The binder in this run covered a mixed surface on a large polyvalent protein associated domain-containing protein from Oscillospiraceae, possibly a single domain of it. A helical stretch bearing tyrosines, histidines, a cysteine and a leucine lay beside strands and loops where greasy and charged side chains mingled.

Target sequence: MKFTPEQKEILCSMLEHRRFPVVRFELHREDDPKHWKIERNYIYMTAPADSDELVAARSEALCTLMEQGVIFIDYTIHTWVQGDYDVYYHSKLYENLCHTMLQQANSPQTEYDLPYMRKGYVSFTPVFLRRLPRQQDPYESQHAE

Starting binder sequence: QKSLLSLIFELFREFQDYYSLYLDDSNGDSSSRSFDRKFFHKKFRKLLRKLKKLYKKFKKKKK

A model of the two together, with the target as the first chain:
């Protein structure tokens, strides 16, 4: 299976850290908890200054890996490691989400009035973990001589 | 000196945490006492008004 540079980065991060934080940006209507929409999904950042092009490429890589059954994202978490989401709160992308909300909230046709950052963690699927072991060992084929 | 924009974002971060608790509480009422949604909405509208004022100041200083 061929992996793009961004897919390789995600897989390497998963092997090193076991899971890592990702977010989904949402817009909500505070007085109606069923009225919300996804503004931007599958956001993975490592620095606040990460470019929009890099983040978009990572989002596409996350989508492809999820479609292939390699990873999943748990957006139903109730607890997280303190500081894991600081990069997202300090990002230009989050600033843009807040600007989008404030512009809509000042409109006579206000649909959304609350920005929301849905926290999640990326993990390997159990099926893929079972397939992961020593097949990446470069010395196994050499020892078969 | 914190920028006005930085202050706006800190207020949104703080409010998001309260909003998350509000969503969890409205789904998990185990007592006969009802959650006071009007009190929560009043606090939210007050916060949003403050944020809108700060945002307008930010737009005015943008040249």
């Amino acid at each position: 299976m061929k992996f793009t540079p961004e897919q390789k980065e995600i897989l390497c991060s998963m092997l090193e850290h076991r899971r890592f934080p990702v977010v989904r940006f949402e817009l909500h209507r505070e007085d109606d908890p069923k009225h919300w929409k996804i503004e931007r999904n599958y956001i993975y950042m490592t620095a606040p200054a990460d470019s929009d092009e890099l983040v978009a490429a990572r989002s596409e890589a996350l989508c492809t890996l999820m479609e292939q059954g390699v990873i999943f994202i748990d957006y139903t978490i109730h607890t997280w490691v303190q500081g894991d989401y600081d990069v997202y709160y300090h990002s230009k992308l989050y600033e843009n989400l807040c600007h989008t909300m404030l512009q809509q909230a000042n409109s006579p046709q206000t649909e959304y009035d609350l920005p929301y950052m849905r926290k999640g963690y990326v993990s390997f699927t159990p099926v893929f973990l079972r397939r992961l072991p020593r097949q990446q060992d470069p010395y196994e084929s050499q020892h078969a001589e | 000196q914190k920028s006005l924009l930085s202050l706006i974002f800190e207020l949104f971060r703080e409010f998001q945490d309260y909003y998350s608790l509000y969503l969890d509480d409205s789904n998990g009422d185990s007592s006969s006492r009802s959650f006071d949604r009007k009190f929560f909405h009043k606090k939210f509208r007050k916060l949003l008004r403050k944020l809108k004022k700060l945002y307008k100041k930010f737009k005015k200083k943008k040249k």

The binder was a 63-residue miniprotein with two helices, and at first it had no reliably modelled position on the target. Each step made one or more edits to the parent, meaning the best design so far. All structures here, and all gains, losses and ties, were calculated rather than measured.

The first step changed phenylalanine 44 to glutamine and tyrosine 55 to asparagine, and came out behind in the prediction. Both edits replaced aromatic rings on the binder's second helix with polar amides. That may have removed useful packing surface, but neither design docked convincingly enough to tell. Both edits were dropped.

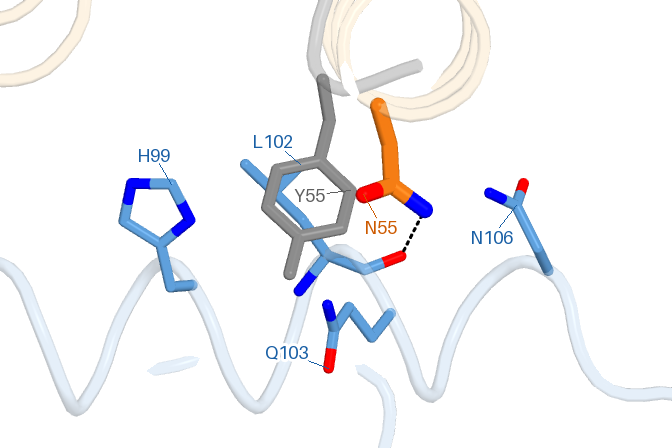
Tyrosine 55 to asparagine near target His99, Leu102, Gln103 and Asn106, with the old side chain gray, the new one orange and target residues blue. Here and below, any dashes link polar atoms that lie close in one sampled model; only those that persist from model to model count as bonds in the text.

Leucine 5 to lysine, with leucine 48 to tyrosine, was predicted to be tolerated. One added charge to the first helix and the other a ring to the second. The binder still had no clear placement, so the tie said little about either site, and the parent stayed.

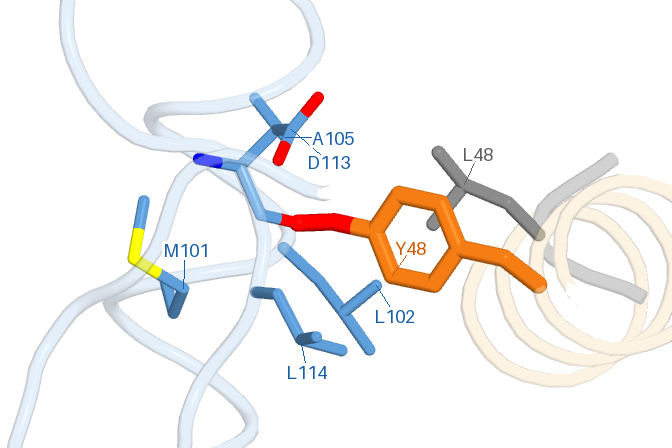
Leucine 48 to tyrosine near target Met101, Leu102, Ala105, Asp113 and Leu114.

The next step combined leucine 5 to asparagine, arginine 13 to tyrosine and phenylalanine 58 to leucine, and the modelled interaction got weaker. The first two lay on the first helix and the third on the second. With no dependable contacts, the loss could not be traced, and none was kept.

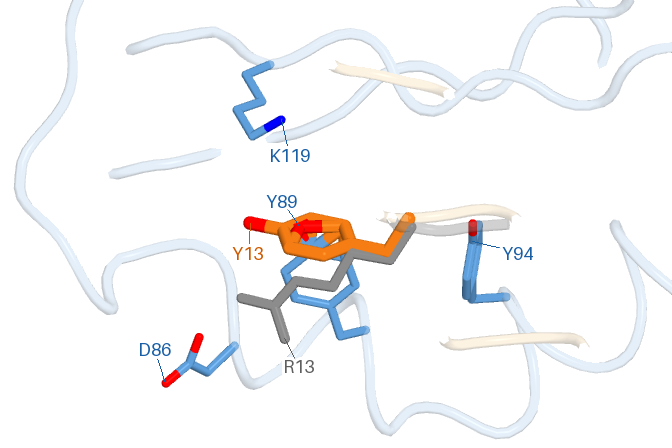
Arginine 13 to tyrosine near target Asp86, Tyr89, Tyr94 and Lys119.

Phenylalanine 9 to tyrosine left the prediction about level. Adding a hydroxyl to this first-helix ring did not settle the binder on the target, and the parent was unchanged.

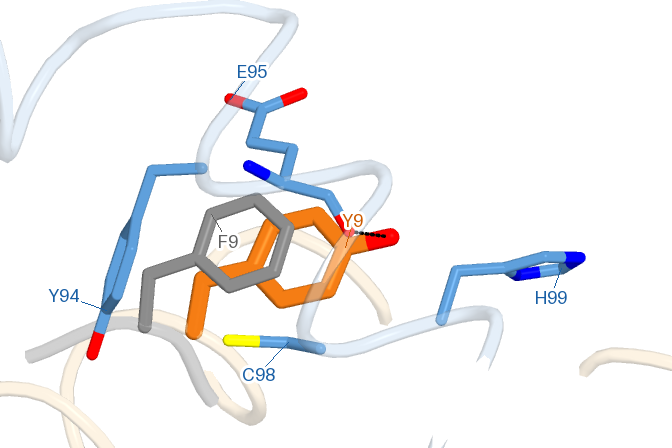
Phenylalanine 9 to tyrosine near target Tyr94, Glu95, Cys98 and His99.

Tyrosine 19 to leucine was predicted to be damaging. The first helix lost a ring and a hydrogen-bonding hydroxyl, either of which might have mattered, though the docking remained too uncertain to say. Tyrosine stayed.

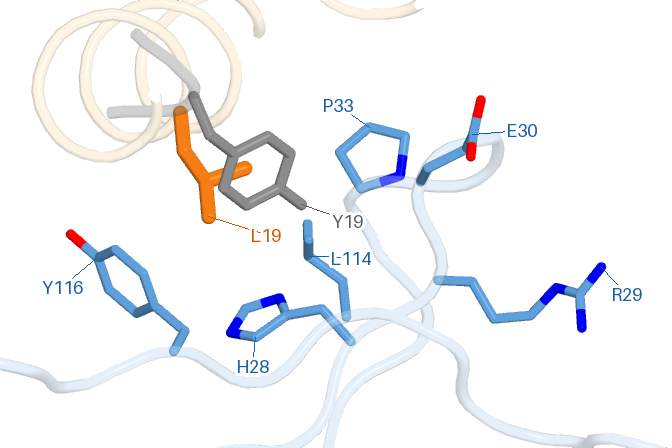
Tyrosine 19 to leucine near target His28, Arg29, Glu30, Pro33, Leu114 and Tyr116.

Phenylalanine 9 to isoleucine came out ahead in the prediction. The binder now took up a well-defined position, with Ile9 against Tyr94, Glu95 and Cys98 on the target's helical face. A compact hydrophobic side chain may have been easier to seat there in this version of the binder. This design became the parent.

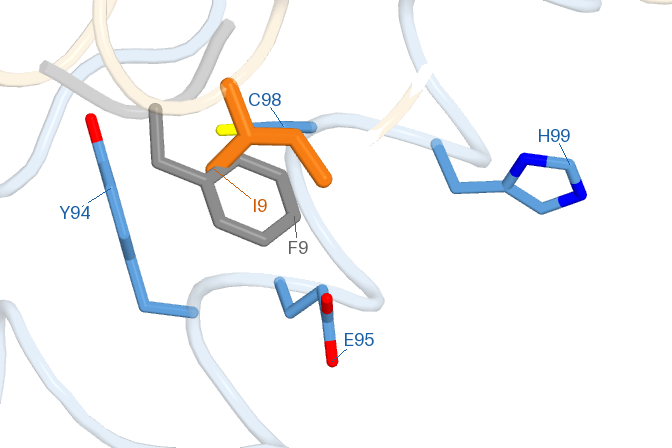
Phenylalanine 9 to isoleucine near target Tyr94, Glu95, Cys98 and His99.

Isoleucine 8 to valine and phenylalanine 12 to valine were together predicted to weaken binding. On the first helix, Ile8 had touched target Leu102, while Phe12 had spread across target Cys98, Leu102, Leu114 and Pro115. With the valines, the defined placement vanished, perhaps because they were too short to cover this greasy patch. Both were discarded.

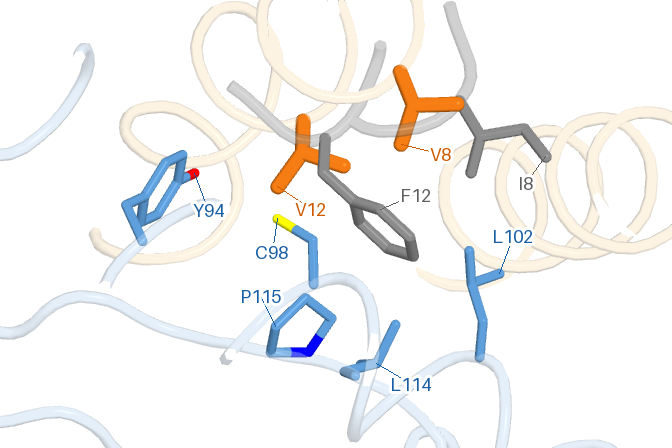
Phenylalanine 12 and isoleucine 8 to valine near target Tyr94, Cys98, Leu102, Leu114 and Pro115.

With glutamine 16 to asparagine and serine 26 to valine, both on the first helix, the modelled interaction got stronger. Gln16 had rested on target Tyr89 and Tyr116 and hydrogen-bonded to the backbone of Met117. The shorter Asn16 kept these contacts, added a hydrogen bond to Tyr89 and packed against Met117. Val26 met target Pro33 as the serine had, but with a greasier surface, and binder Phe15 gained contact with target Leu114. Either edit could have helped, and both were carried forward.

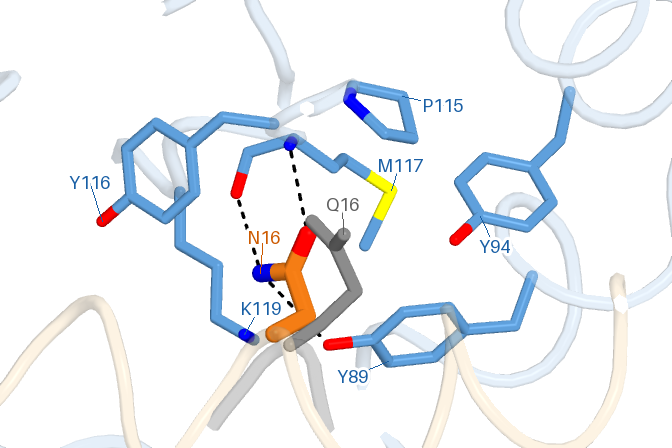
Glutamine 16 to asparagine near target Tyr89, Tyr94, Pro115, Tyr116, Met117 and Lys119.

A step changing phenylalanine 12 to isoleucine, phenylalanine 44 to isoleucine and arginine 45 to alanine fell behind in the prediction. Ile12 held target Cys98 and Pro115 but traded Met101 for Leu102. Binder Phe44 had leaned on target Glu30 and Arg45 had formed a salt bridge with it, whereas their replacements only grazed it. New contacts from binder Lys52 and Lys56 apparently did not make up for the combined losses, and the parent stayed.

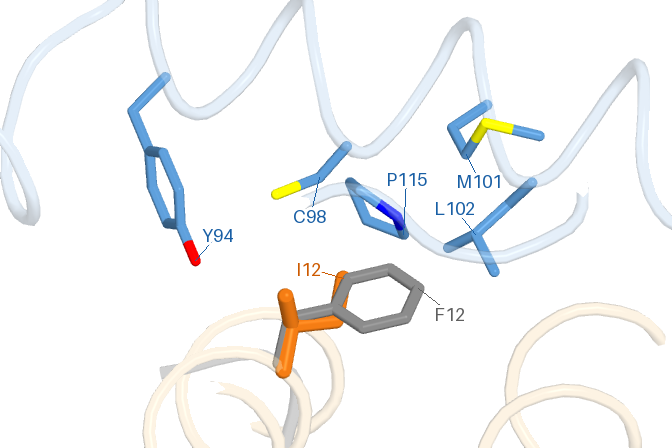
Phenylalanine 12 to isoleucine near target Tyr94, Cys98, Met101, Leu102 and Pro115.

Aspartate 24 to threonine, serine 32 to glycine and arginine 45 to glutamine were predicted to be tolerated as a group. Thr24 lost the aspartate's hydrogen bond to target His78, and position 32, in the binder's loop, had no lasting contact either way. Gln45 replaced the salt bridge with hydrogen bonds to target Glu30 and Asp113, suggesting that a neutral polar group could also serve there. Other contacts came and went, and the edits were not kept.

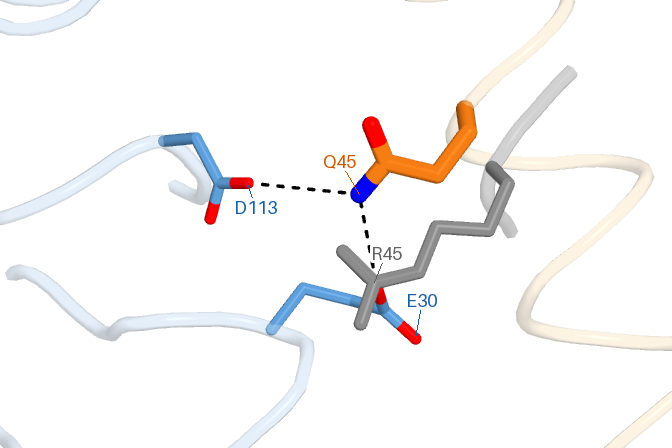
Arginine 45 to glutamine near target Glu30 and Asp113, with the old binder overlaid on the new pose.

Asparagine 16 to arginine, aspartate 17 to glutamate and tyrosine 22 to histidine were predicted to be severely damaging. The binder no longer docked convincingly. Asn16 had fitted among target Tyr89, Tyr116 and Met117, while Asp17 had touched Trp80, hydrogen-bonded to Tyr89 and paired with Lys119. Tyr22 had only brushed the target. Longer side chains at 16 and 17 plausibly disrupted a close polar fit, although no edit was isolated. All were dropped.

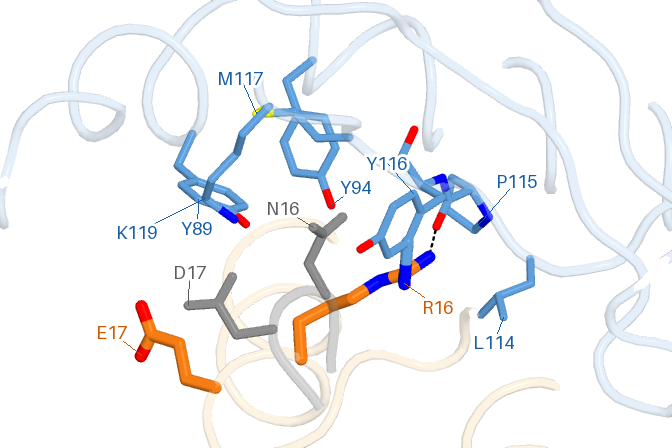
Asparagine 16 to arginine and aspartate 17 to glutamate near target Tyr89, Tyr94, Leu114, Pro115, Tyr116, Met117 and Lys119.

The modelled interaction weakened with serine 20 to leucine, leucine 23 to isoleucine and lysine 59 to serine. Binder Ser20 and Leu23 had both rested on target Tyr116, the serine with a hydrogen bond. Leu20 met target Trp80 instead, and Ile23 merely skimmed His28. Ser59 gained a hydrogen bond to target Asn106, but letting go of Tyr116 probably cost more. The parent was retained.

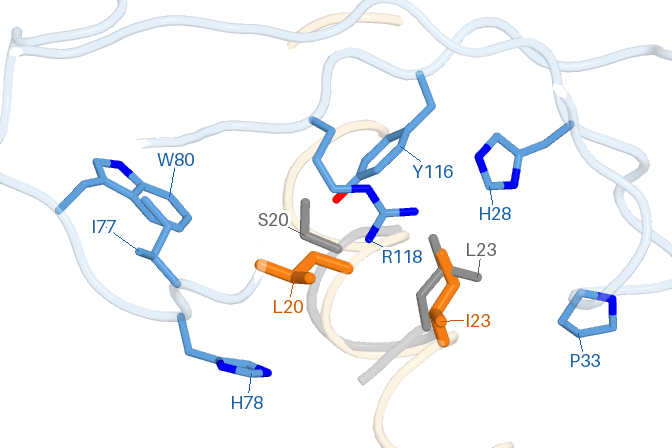
Serine 20 to leucine and leucine 23 to isoleucine near target His28, Pro33, Ile77, His78, Trp80, Tyr116 and Arg118.

Aspartate 17 to glycine, with arginine 45 to lysine, was predicted to weaken binding. Gly17 had no side chain to reach target Trp80, Tyr89 or Lys119, and glycine also tends to destabilize helices. Lys45 kept a positive charge but not the salt bridge to target Glu30. Either loss might have mattered, and neither edit was kept.

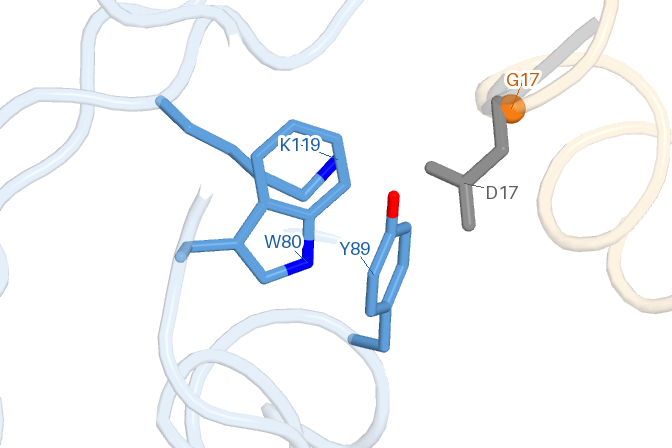
Aspartate 17 to glycine near target Trp80, Tyr89 and Lys119.

Phenylalanine 44 to tryptophan came out far ahead in the prediction. The phenylalanine had lain against target Glu30, and the larger ring system reached Leu114 as well, probably seating the second helix more firmly. Binder Lys52 gained a hydrogen bond to the backbone of target Ala105, while binder Ile8 and Phe15 lost their contacts with Leu102 and Leu114, respectively. This single edit earned the credit, and the design became the parent.

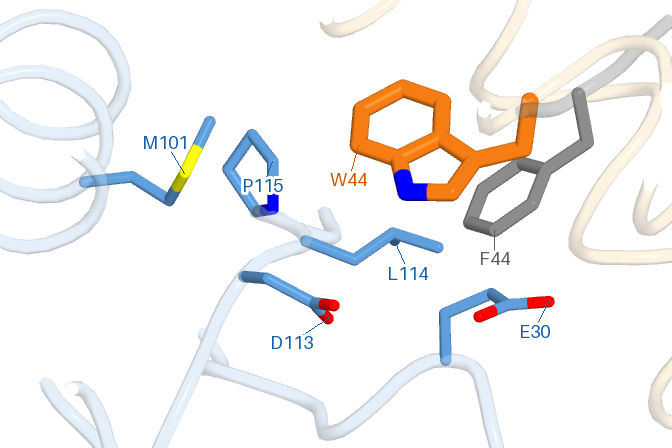
Phenylalanine 44 to tryptophan near target Glu30, Met101, Asp113, Leu114 and Pro115, with the old binder overlaid on the new pose.

Lysine 52 to arginine was predicted to be damaging. Arginine kept the hydrogen bond to the backbone of target Ala105 but no longer packed against that residue, while binder Tyr22 gained contact with target Pro33. These small shifts did not clearly explain the result. Lysine stayed.

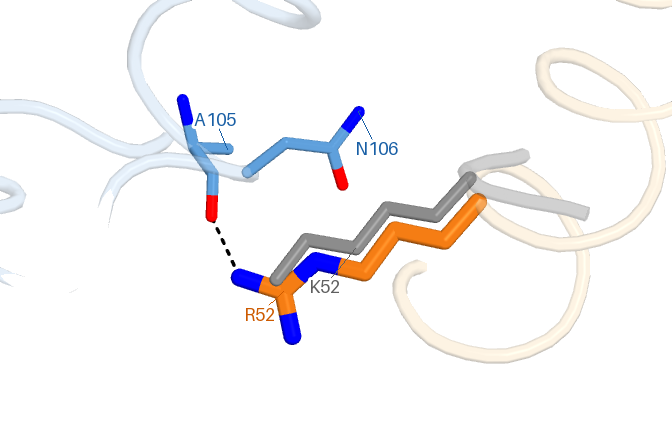
Lysine 52 to arginine near target Ala105 and Asn106.

Isoleucine 9 to tyrosine made little difference to the modelled interaction. The ring kept target Glu95 and Cys98, left Tyr94, and reached His99 with packing and a hydrogen bond. Binder Phe12 picked up Tyr94, so the exchange may have been roughly even. The parent kept its isoleucine.

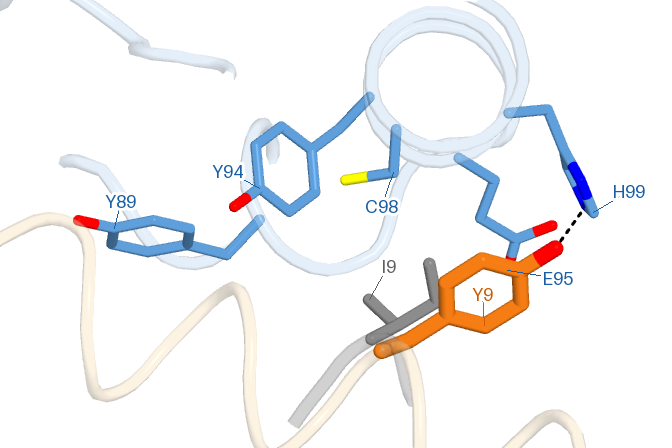
Isoleucine 9 to tyrosine near target Tyr89, Tyr94, Glu95, Cys98 and His99.

Isoleucine 9 to tyrosine, now with leucine 51 to isoleucine and phenylalanine 58 to tyrosine, was predicted to be advantageous. Tyr9 lay on target Glu95 and Cys98. On the second helix, Ile51 settled against target Leu102, which the leucine had hardly reached, and Tyr58 came just within touch of His99. Since Tyr9 alone had been neutral, the gain probably needed one or both of its companions, though several other contacts also shifted. All three were carried forward.

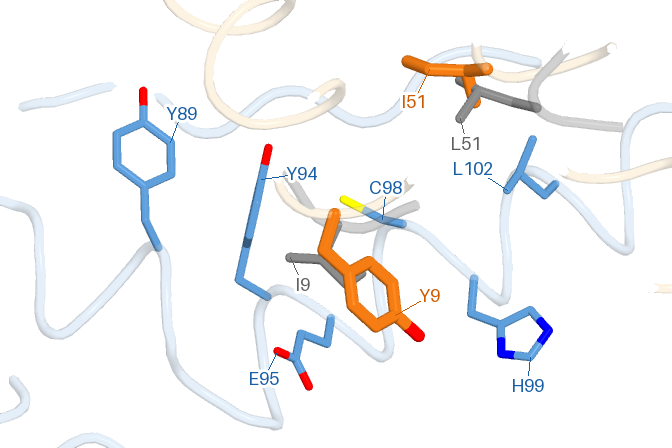
Isoleucine 9 to tyrosine and leucine 51 to isoleucine near target Tyr89, Tyr94, Glu95, Cys98, His99 and Leu102.

Tyrosine 9 to leucine, asparagine 16 to serine and tyrosine 58 to tryptophan came out behind in the prediction. Leu9 kept the tyrosine's partners, and Trp58 made fuller contact with target His99. Ser16, however, lost the hydrogen bonds to target Tyr89 and Met117 and only grazed its neighbors. Its short reach was the likeliest cause, although binder Leu5, Phe12 and Arg13 also lost contacts. The parent stayed.

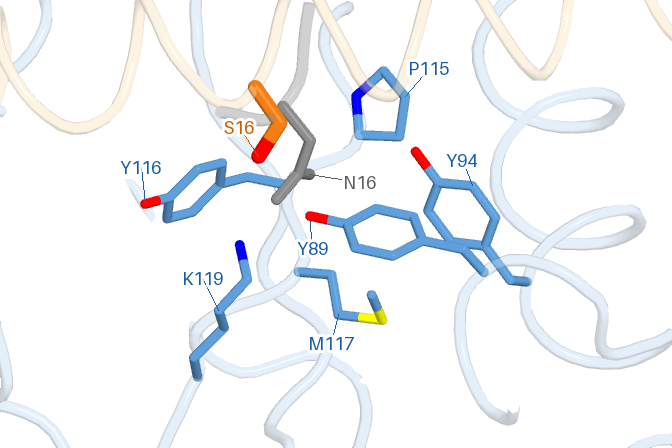
Asparagine 16 to serine near target Tyr89, Tyr94, Pro115, Tyr116, Met117 and Lys119.

With asparagine 16 to glycine and tyrosine 55 to leucine, the modelled interaction got much weaker. Glycine removed the amide that had bridged target Tyr89 and Met117, and leucine replaced a ring that had covered target His99 and Leu102. The binder lost its defined placement, plausibly because both helices gave up a foothold at once. Neither edit was kept.

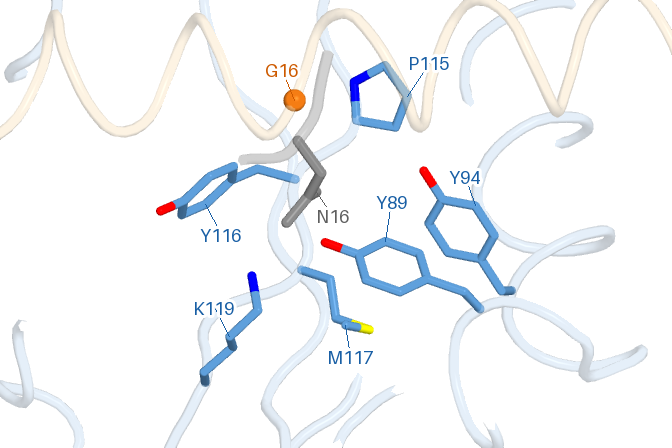
Asparagine 16 to glycine near target Tyr89, Tyr94, Pro115, Tyr116, Met117 and Lys119.

The best design overall was that last parent, carrying Tyr9, Asn16, Val26, Trp44, Ile51 and Tyr58. It came out far ahead of the start in the prediction, with a confidently modelled interface.

Final binder sequence: QKSLLSLIYELFREFNDYYSLYLDDVNGDSSSRSFDRKFFHKKWRKLLRKIKKLYKKYKKKKK

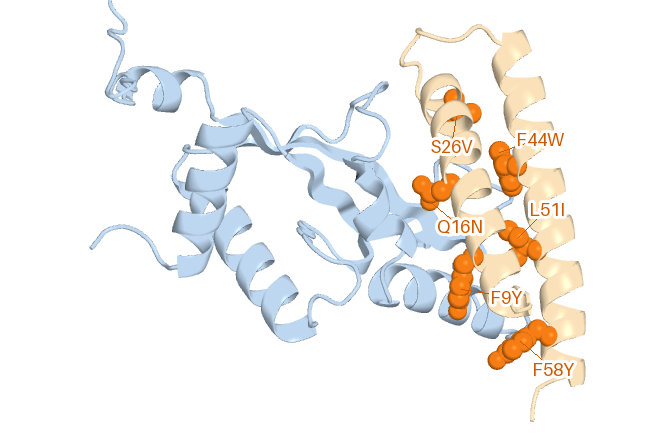
The whole final complex, with the target pale blue, the binder pale orange and side chains that differ from the start as orange spheres.

The predictions favored a first helix with a close polar fit at its center. Binder Asn16 hydrogen-bonded to target Tyr89 and the Met117 backbone, Asp17 paired with Lys119, and Ser20 and Leu23 held Tyr116. Around them, broad rings suited the surface, with binder Phe12 over target Tyr94, Cys98, Leu102 and Pro115, and binder Tyr19 against His28, Leu114 and Tyr116. Position 9 was more forgiving, taking isoleucine or tyrosine once the binder had a defined placement.

On the second helix, the clearest predicted preference was for tryptophan at 44, spanning target Glu30 and Leu114. Binder Ile51 and Tyr55 covered target Leu102, the tyrosine also reaching His99. Lysine was preferred to arginine at 52, and in the final model it paired with target Glu30.

The predictions argued most directly against leucine at 19 and arginine at 52. They also disfavored designs that shrank the rings at 12, 44 or 55, put arginine, serine or glycine at 16, lengthened or removed the acid at 17, or gave up target Tyr116. Those edits came in groups, so each was a caution rather than an established rule.